Mutations in a nanobody against a bacterial polymerase beta nucleotidyltransferase domain-containing protein

The target was a polymerase beta nucleotidyltransferase domain-containing protein from bacteria. The nanobody covered a surface built mainly from two helical stretches, one from E5 to R16 and one from L52 to P64, with M1, N2, R67 and E69 in nearby loops. This surface mixed greasy residues (L9, I13, L52, M59, L60) with charged ones (E5, K12, R16, R57, E61, E69). All structures and outcomes described here were computed by prediction models, and none was measured in a laboratory.

Target sequence: MNEKEKNNLIKKIAKRYSLRLLLLFGSQVEGKNLHSESDFDVAYLSAKKLTLRQETRMMLELSPYFRSENIDLVNLKEASPLLFYSVFQKCKVIYQENDLIFPSYRVYSFKKYIEAKPLYELKFQRFKEKIKTY

Starting nanobody sequence, numbered sequentially along the chain: QVQLQESGGGLVQAGGSLRLSCAVSGSRIRDNVHGWYRQAPGKQREFVASIGNFGLTFYRDSVKGRFTISRDNAKNTVYLQMNSLKPEDTAVYYCNAITPGERRPYELDSYWGQGTQVTVSS

The predicted pose of the binder on its target:
């Protein structure tokens, strides 16, 4: 599939589901386990709330792009701050609504991570103190 | 229950043409992604062509311009028109369907036919 064919498919999918952002992340971006039945981890941001049926349909429509049925969708609106940040740290942009969408959400993901980081570290320190008294 | 049955394979001389058919039952082909794959002896199964539910088609580079995937929704049948056949096209050709899964977690289901032999003599 050449780049023109890929772009045409992705534009149709983005229009149908009102996508603002579509990202590939996980093992397929890290380049490690490409010789197994590894899932394609795909994160999306939509202007509307998708039902589970619509998400399943979107996975079906993405299957020619990946040449695989093994697709796992993540809704960025529902991701934890840590997951959200980790997706933006190492991903490939499949689609963005305009050239500012990805950079803007990457900055936002970092901001949200920094705001949450002290809480995660505090919880870890309390856990360490608990097991130390054992 | 989705079932796929291929037909139209056979022996043909290099430069010749064949049309493969994939009759589908238990699902409407307009609701699925369909594809053709092939496997030569001692080799991995490889992608040949696909047609999505938008009607967009995609091809392996080595067959682009020679092969055409199509569908007839009224007959619920997927086709592969193979022109300018070469000895390296010799393989068992498999029809595939990818459908929406119905259970949680949401997954896609994949179905395969039994295959049809295509042999291209030089």

In the starting design, CDR2 supplied F54, L56 and F58, which lay against the first helix, while N53 hydrogen-bonded to E61 of the target. CDR3 placed I98, P100 and L108 around L60, with Y106 on L52 and S110 on E69. In CDR1, V33 touched L60 and P64, and the backbone of D31 hydrogen-bonded to R57. Framework residue K64 formed a salt bridge with E5. Each design below was built from the best design so far.

The first design carried I to L at position 98, in CDR3, where I98 had packed against L60 and E69 of the target. It was far less likely to bind, by the model, so I98 was kept. L98 had no reliably predicted position. The two side chains are equally greasy and equal in size, so the different branching may have mattered.

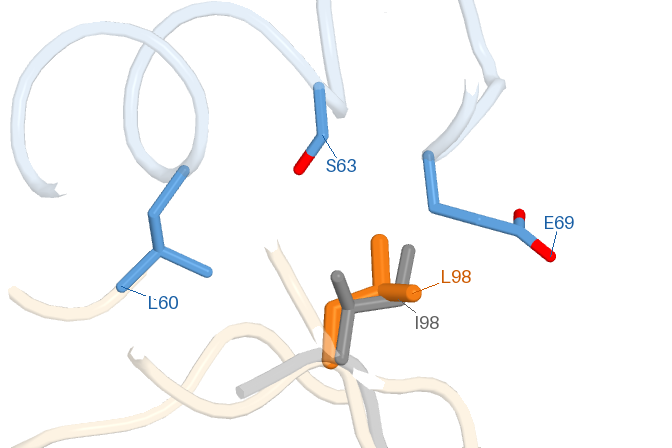
Close-up of I to L at position 98, laid onto the earlier design's pose, with the old side chain in gray, the new one in orange and target residues L60, S63 and E69 in blue. Each close-up shows one of several predicted models, with close polar atoms joined by dashes; the text goes by what most predictions agree on, which may be fewer bonds.

Next came F to M at position 54. F54, in CDR2, had rested on L9, K12, I13, R16 and E61. By the model, this design was less likely to bind, and F54 stayed. The placement of M54 was too uncertain to read contacts from; its longer, more flexible chain may have held the site less firmly than the rigid ring.

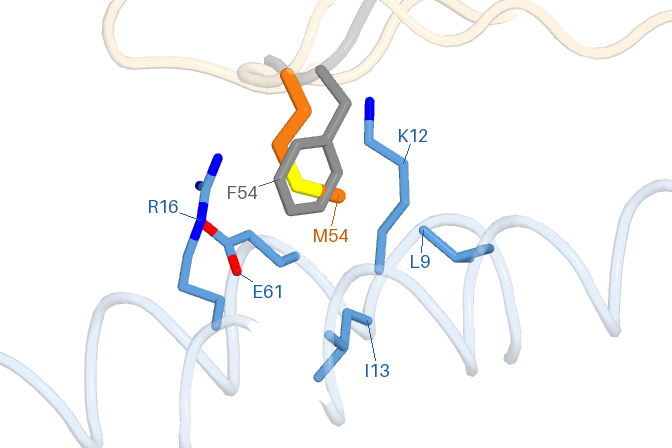
Close-up of F to M at position 54, with target residues L9, K12, I13, R16 and E61.

Y to Q at position 59 changed a CDR2 residue that had made no steady contact with the target. The model rated the design far less likely to bind, and the mutation was dropped. Q59 was not confidently placed either, and the contacts did not explain so large a drop.

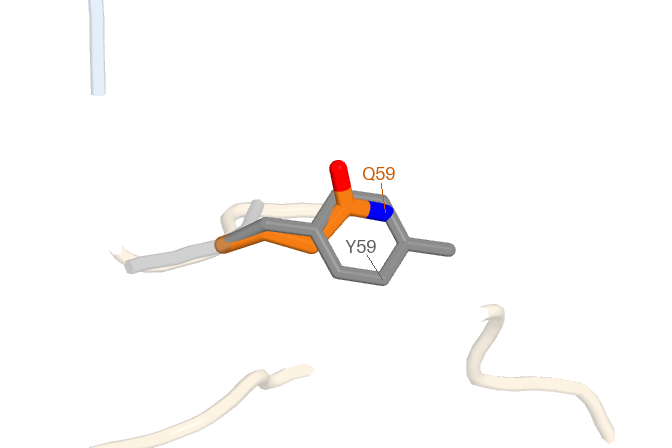
Close-up of Y to Q at position 59, laid onto the earlier design's pose, with no target residue close enough to be drawn.

Y to G at position 106 removed a large aromatic side chain from CDR3, one that had packed on L52. The result was a design more likely to bind, by the model, and G106 was carried forward. The backbone of G106 now hydrogen-bonded to T56, perhaps because losing the bulky ring let the loop sit closer.

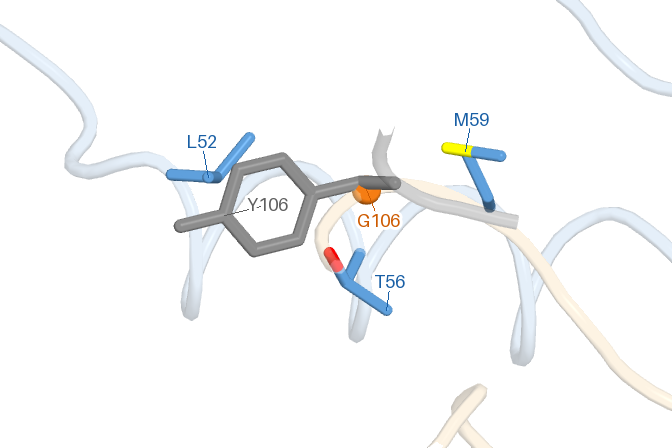
Close-up of Y to G at position 106, with target residues L52, T56 and M59.

Two CDR3 mutations were then combined: I to L at position 98 and S to R at position 110. In the best design so far, I98 touched L60, S63 and E69, and S110 touched E69. The pair was far less likely to bind, by the model, and neither mutation was kept. Neither new residue had a dependable pose. R110 could in principle have attracted E69, but its size may have been hard to fit; the pair alone could not show which mutation did the harm.

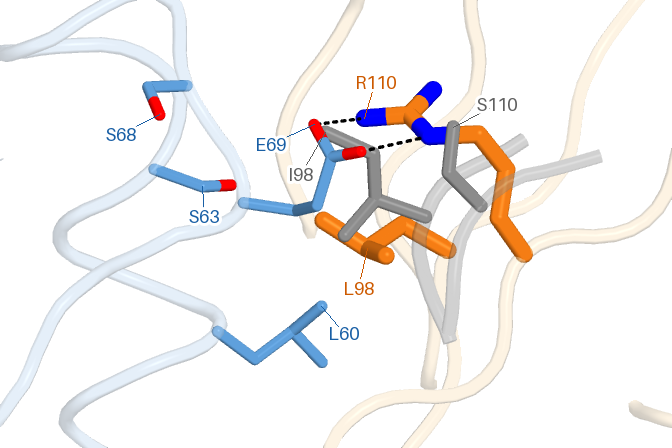
Close-up of I to L at position 98 and S to R at position 110, with target residues L60, S63, S68 and E69.

I to L at position 98 was also tried alone beside G106, with I98 again starting from contacts with L60, S63 and E69. By the model it was less likely to bind, and I98 remained. L98 still reached L60 and E69 but not S63, while L108 and S110 both lost E69. The altered branching may have disturbed its neighbors' packing.

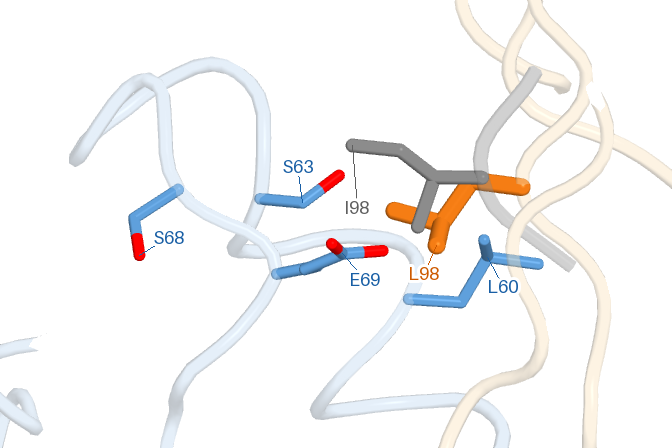
Close-up of I to L at position 98, with target residues L60, S63, S68 and E69.

E to D at position 107 shortened an acidic CDR3 side chain that had only grazed T56 and M59. This design was far less likely to bind, by the model, so E107 stayed. D107 could not be placed with confidence. Charge was preserved and the original contact was slight, so the contacts left the size of the loss unexplained.

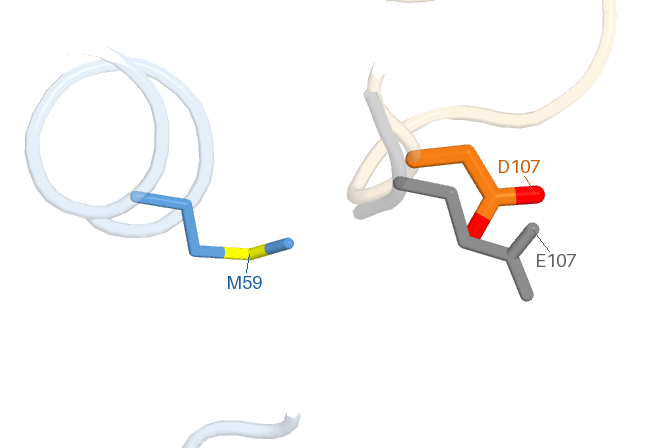
Close-up of E to D at position 107, with target residue M59.

The next design joined D to G at position 31 with F to L at position 54. D31 had offered its backbone contact to R57, and F54 had covered L9, K12, I13, R16 and E61. Together they made the design far less likely to bind, by the model, and both were rejected. Neither replacement was confidently positioned. G31 gave up a negative charge near R57 and may have loosened CDR1, but the separate effects were not resolved.

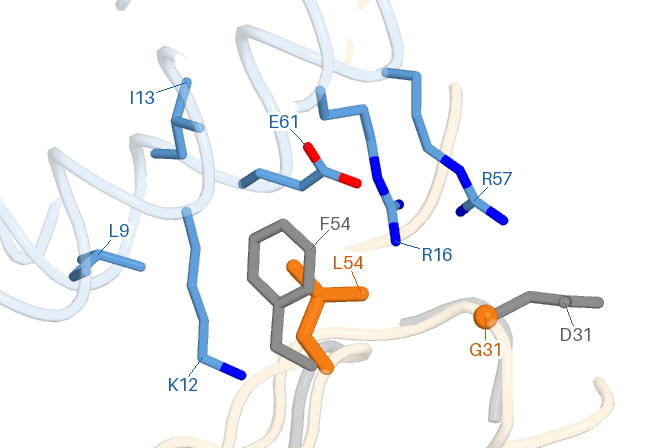
Close-up of D to G at position 31 and F to L at position 54, laid onto the earlier design's pose, with target residues L9, K12, I13, R16, R57 and E61.

L to I at position 56 altered a CDR2 residue packed on L9 and K12. By the model, the design became far more likely to bind, and I56 joined the best design so far. I56 touched E5, N8, L9 and K12. Nearby, F58 gained N2 and K6 while losing M1, and the backbone of Y59 hydrogen-bonded to N2. The branching of isoleucine probably suited this part of the helix better.

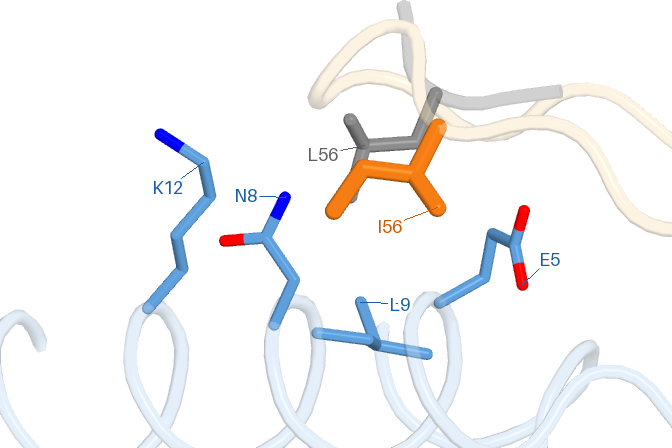
Close-up of L to I at position 56, with target residues E5, N8, L9 and K12.

N to R at position 53 and Y to H at position 59 were introduced together in CDR2. N53 had packed on and hydrogen-bonded to E61, while Y59 had its backbone bond to N2. The design was far less likely to bind, by the model, and both residues reverted. Neither R53 nor H59 settled into a trustworthy pose. Bulk and positive charge at position 53, close to R57, may have been unwelcome, though the pair did not isolate that effect.

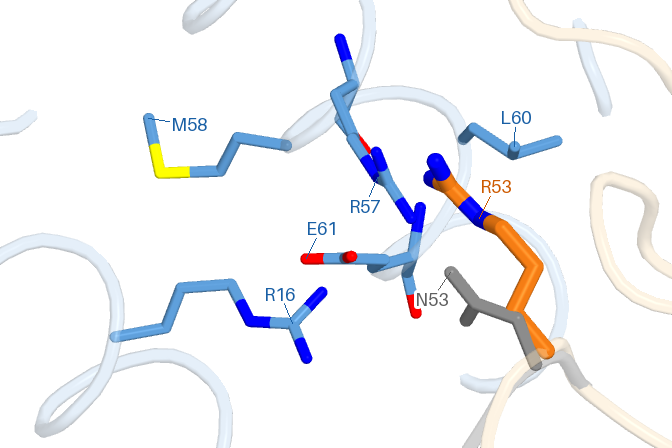
Close-up of N to R at position 53, laid onto the earlier design's pose, with target residues R16, R57, M58, L60 and E61.

L to R at position 108 and S to Y at position 110 changed neighboring CDR3 contacts. L108 had packed on M59, L60 and E69, and S110 on E69. Far less likely to bind, by the model, this design was set aside. Both new side chains lacked a confident position. Placing a charged residue against greasy M59 and L60 was a likely cost, but Y110 may have contributed.

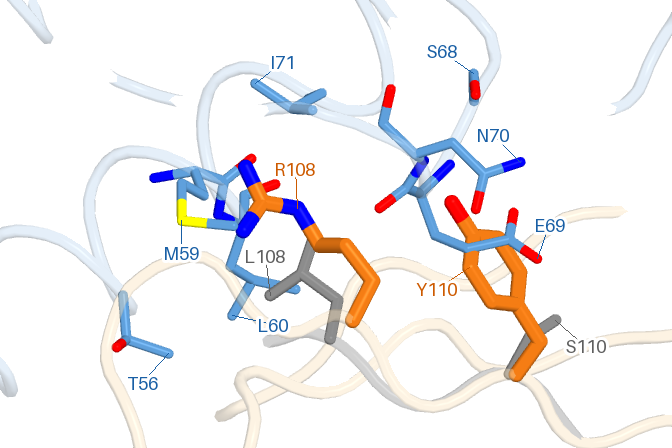
Close-up of L to R at position 108 and S to Y at position 110, laid onto the earlier design's pose, with target residues T56, M59, L60, S68, E69, N70 and I71.

F to L at position 54 was next paired with S to P at position 110. F54 still covered L9, K12, I13, R16 and E61, and S110 still met E69. The pair was far less likely to bind, by the model, and was not retained. No reliable contacts could be read for L54 or P110. Proline may have stiffened the loop unfavorably, but the blame could not be divided.

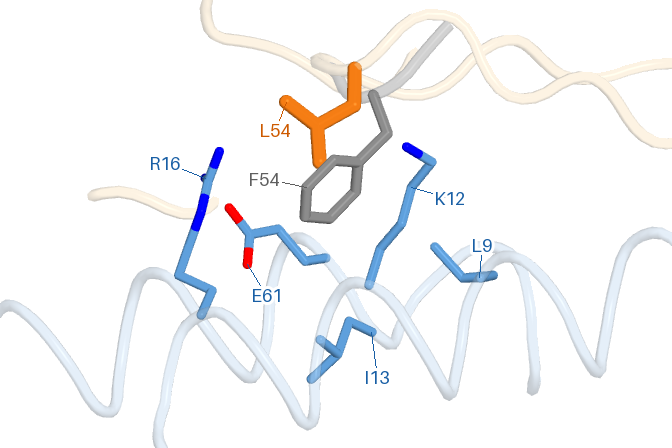
Close-up of F to L at position 54, laid onto the earlier design's pose, with target residues L9, K12, I13, R16 and E61.

G to L at position 106 put a greasy side chain where only the backbone had been bonded to T56. The model judged the design far less likely to bind, and G106 was kept. L106 retained that bond and added packing on L52, E55 and M59. Elsewhere, F58 gained M1 but lost N2, F54 lost I13, and Y59 lost its bond to N2. The added bulk may have shifted the CDR2 contacts at a net cost.

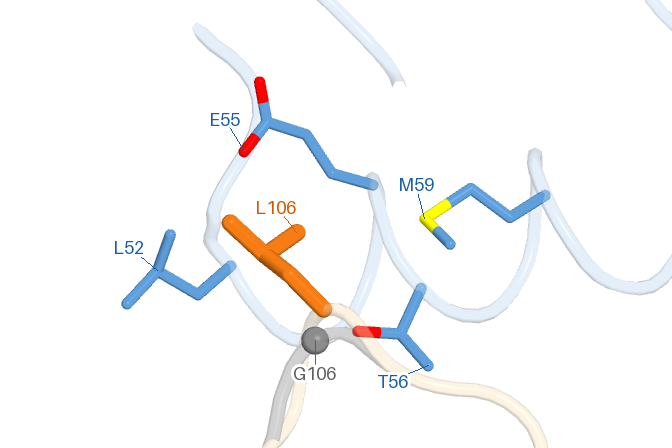
Close-up of G to L at position 106, with target residues L52, E55, T56 and M59.

F to G at position 54 was combined with G to L at position 101, in CDR3. F54 had its broad contact with L9, K12, I13, R16 and E61, whereas G101 had only brushed T56. By the model, this design was far less likely to bind, and neither mutation was carried forward. Neither new residue was placed reliably. Losing the whole side chain at position 54 probably hurt, although L101 could also have contributed.

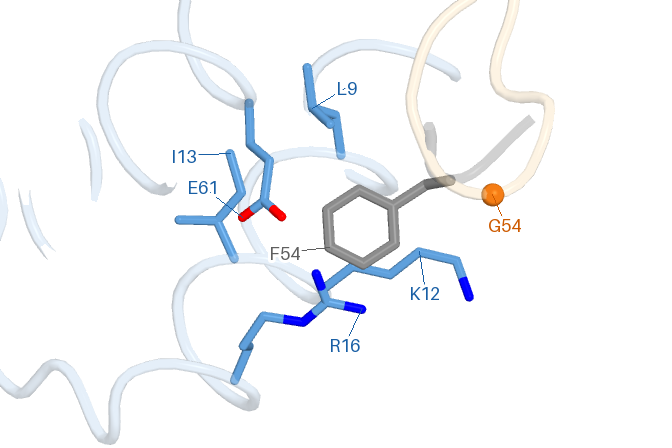
Close-up of F to G at position 54, laid onto the earlier design's pose, with target residues L9, K12, I13, R16 and E61.

N to T at position 53 and P to V at position 100 came together. N53 had packed on and hydrogen-bonded to E61; P100, in CDR3, had packed on L60. The combined design was more likely to bind, by the model, and both mutations were carried forward. T53 made only slight contact with L60 and E61, while V100 packed on both T56 and L60. The extra greasy contact from V100 may have helped, but the two effects were never separated.

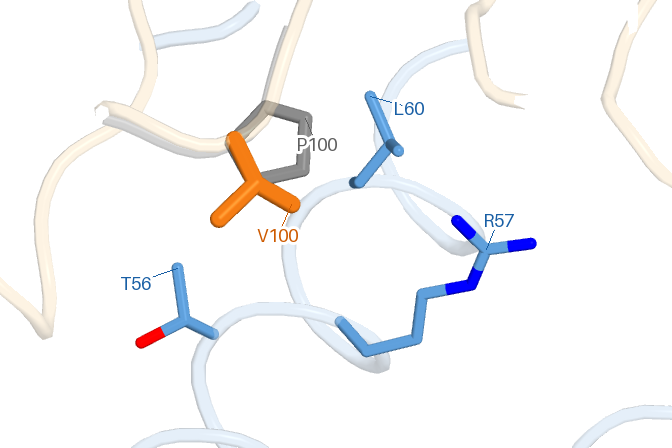
Close-up of P to V at position 100, with target residues T56, R57 and L60.

F to Y at position 54 kept an aromatic ring and added a hydroxyl group, starting from F54's contacts with L9, K12, I13, R16 and E61. By the model, it was about as likely to bind as the best design so far, which was left unchanged. Y54 packed on L9, K12 and E61 and hydrogen-bonded to E61, but lost I13 and R16. The new bond may have offset the lost packing.

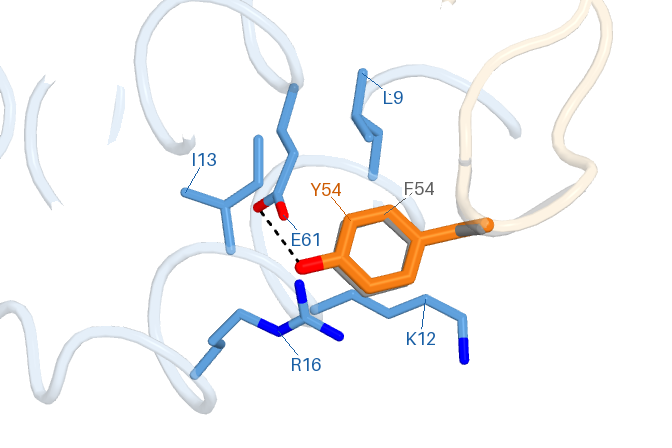
Close-up of F to Y at position 54, with target residues L9, K12, I13, R16 and E61.

F to L at position 54 was then made alone, from the same five contacts. The design was about as likely to bind, by the model, and F54 was retained. L54 packed on only K12 and E61. Its greasy character may have preserved enough of the fit, though the shorter contact list did not fully explain the even result.

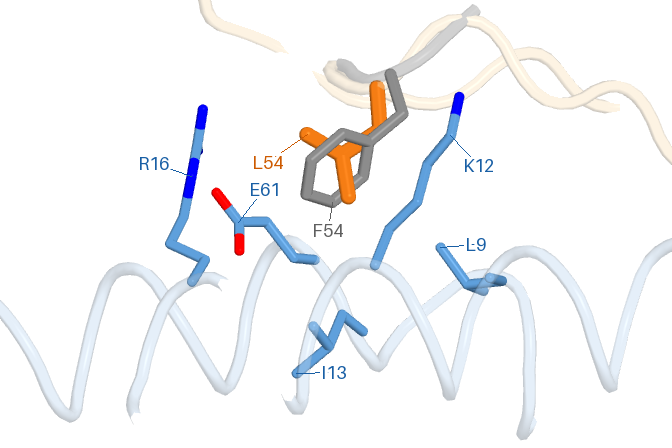
Close-up of F to L at position 54, with target residues L9, K12, I13, R16 and E61.

The overall best was therefore the design carrying T53, I56, V100 and G106, predicted to be far more likely to bind than the starting design.

Final nanobody sequence: QVQLQESGGGLVQAGGSLRLSCAVSGSRIRDNVHGWYRQAPGKQREFVASIGTFGITFYRDSVKGRFTISRDNAKNTVYLQMNSLKPEDTAVYYCNAITVGERRPGELDSYWGQGTQVTVSS

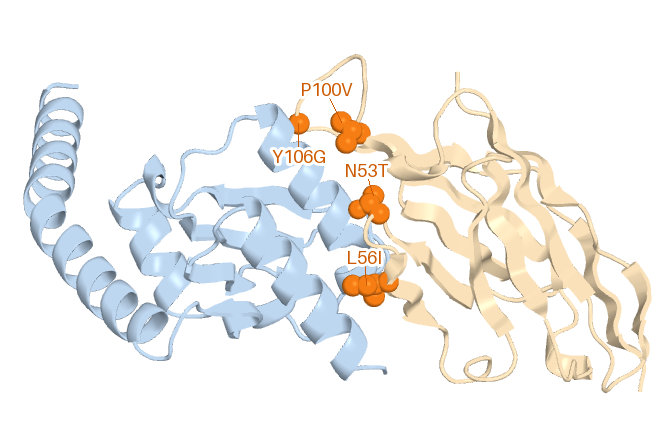
The whole final complex, with the target in pale blue, the binder in pale orange and the side chains that differ from the start as orange spheres.

Overall, the predictions favored a binder that laid greasy CDR2 side chains on the first helix and a close-fitting CDR3 around L60. At position 56, I was preferred to L against E5, N8, L9 and K12. Position 54 suited F, with Y and L about equal in the latest background; M was worse in the starting design, and G failed alongside another mutation. F58 completed this patch but was never varied.

In CDR3, I98 was preferred to L98 in both single tests, so similar greasiness was no guarantee of fit. Position 106 favored G over the bulkier Y and L, with its backbone bonded to T56. V100 and T53 were favored only as a pair. L108 packed on M59, L60 and E69, and a charge there looked unwise, although R108 was tested only with Y110. Keeping S110 was the cautious choice, since R, Y and P each failed in company. E107 and Y59 also deserved caution: replacing either alone was predicted to be costly, for reasons the contacts did not reveal.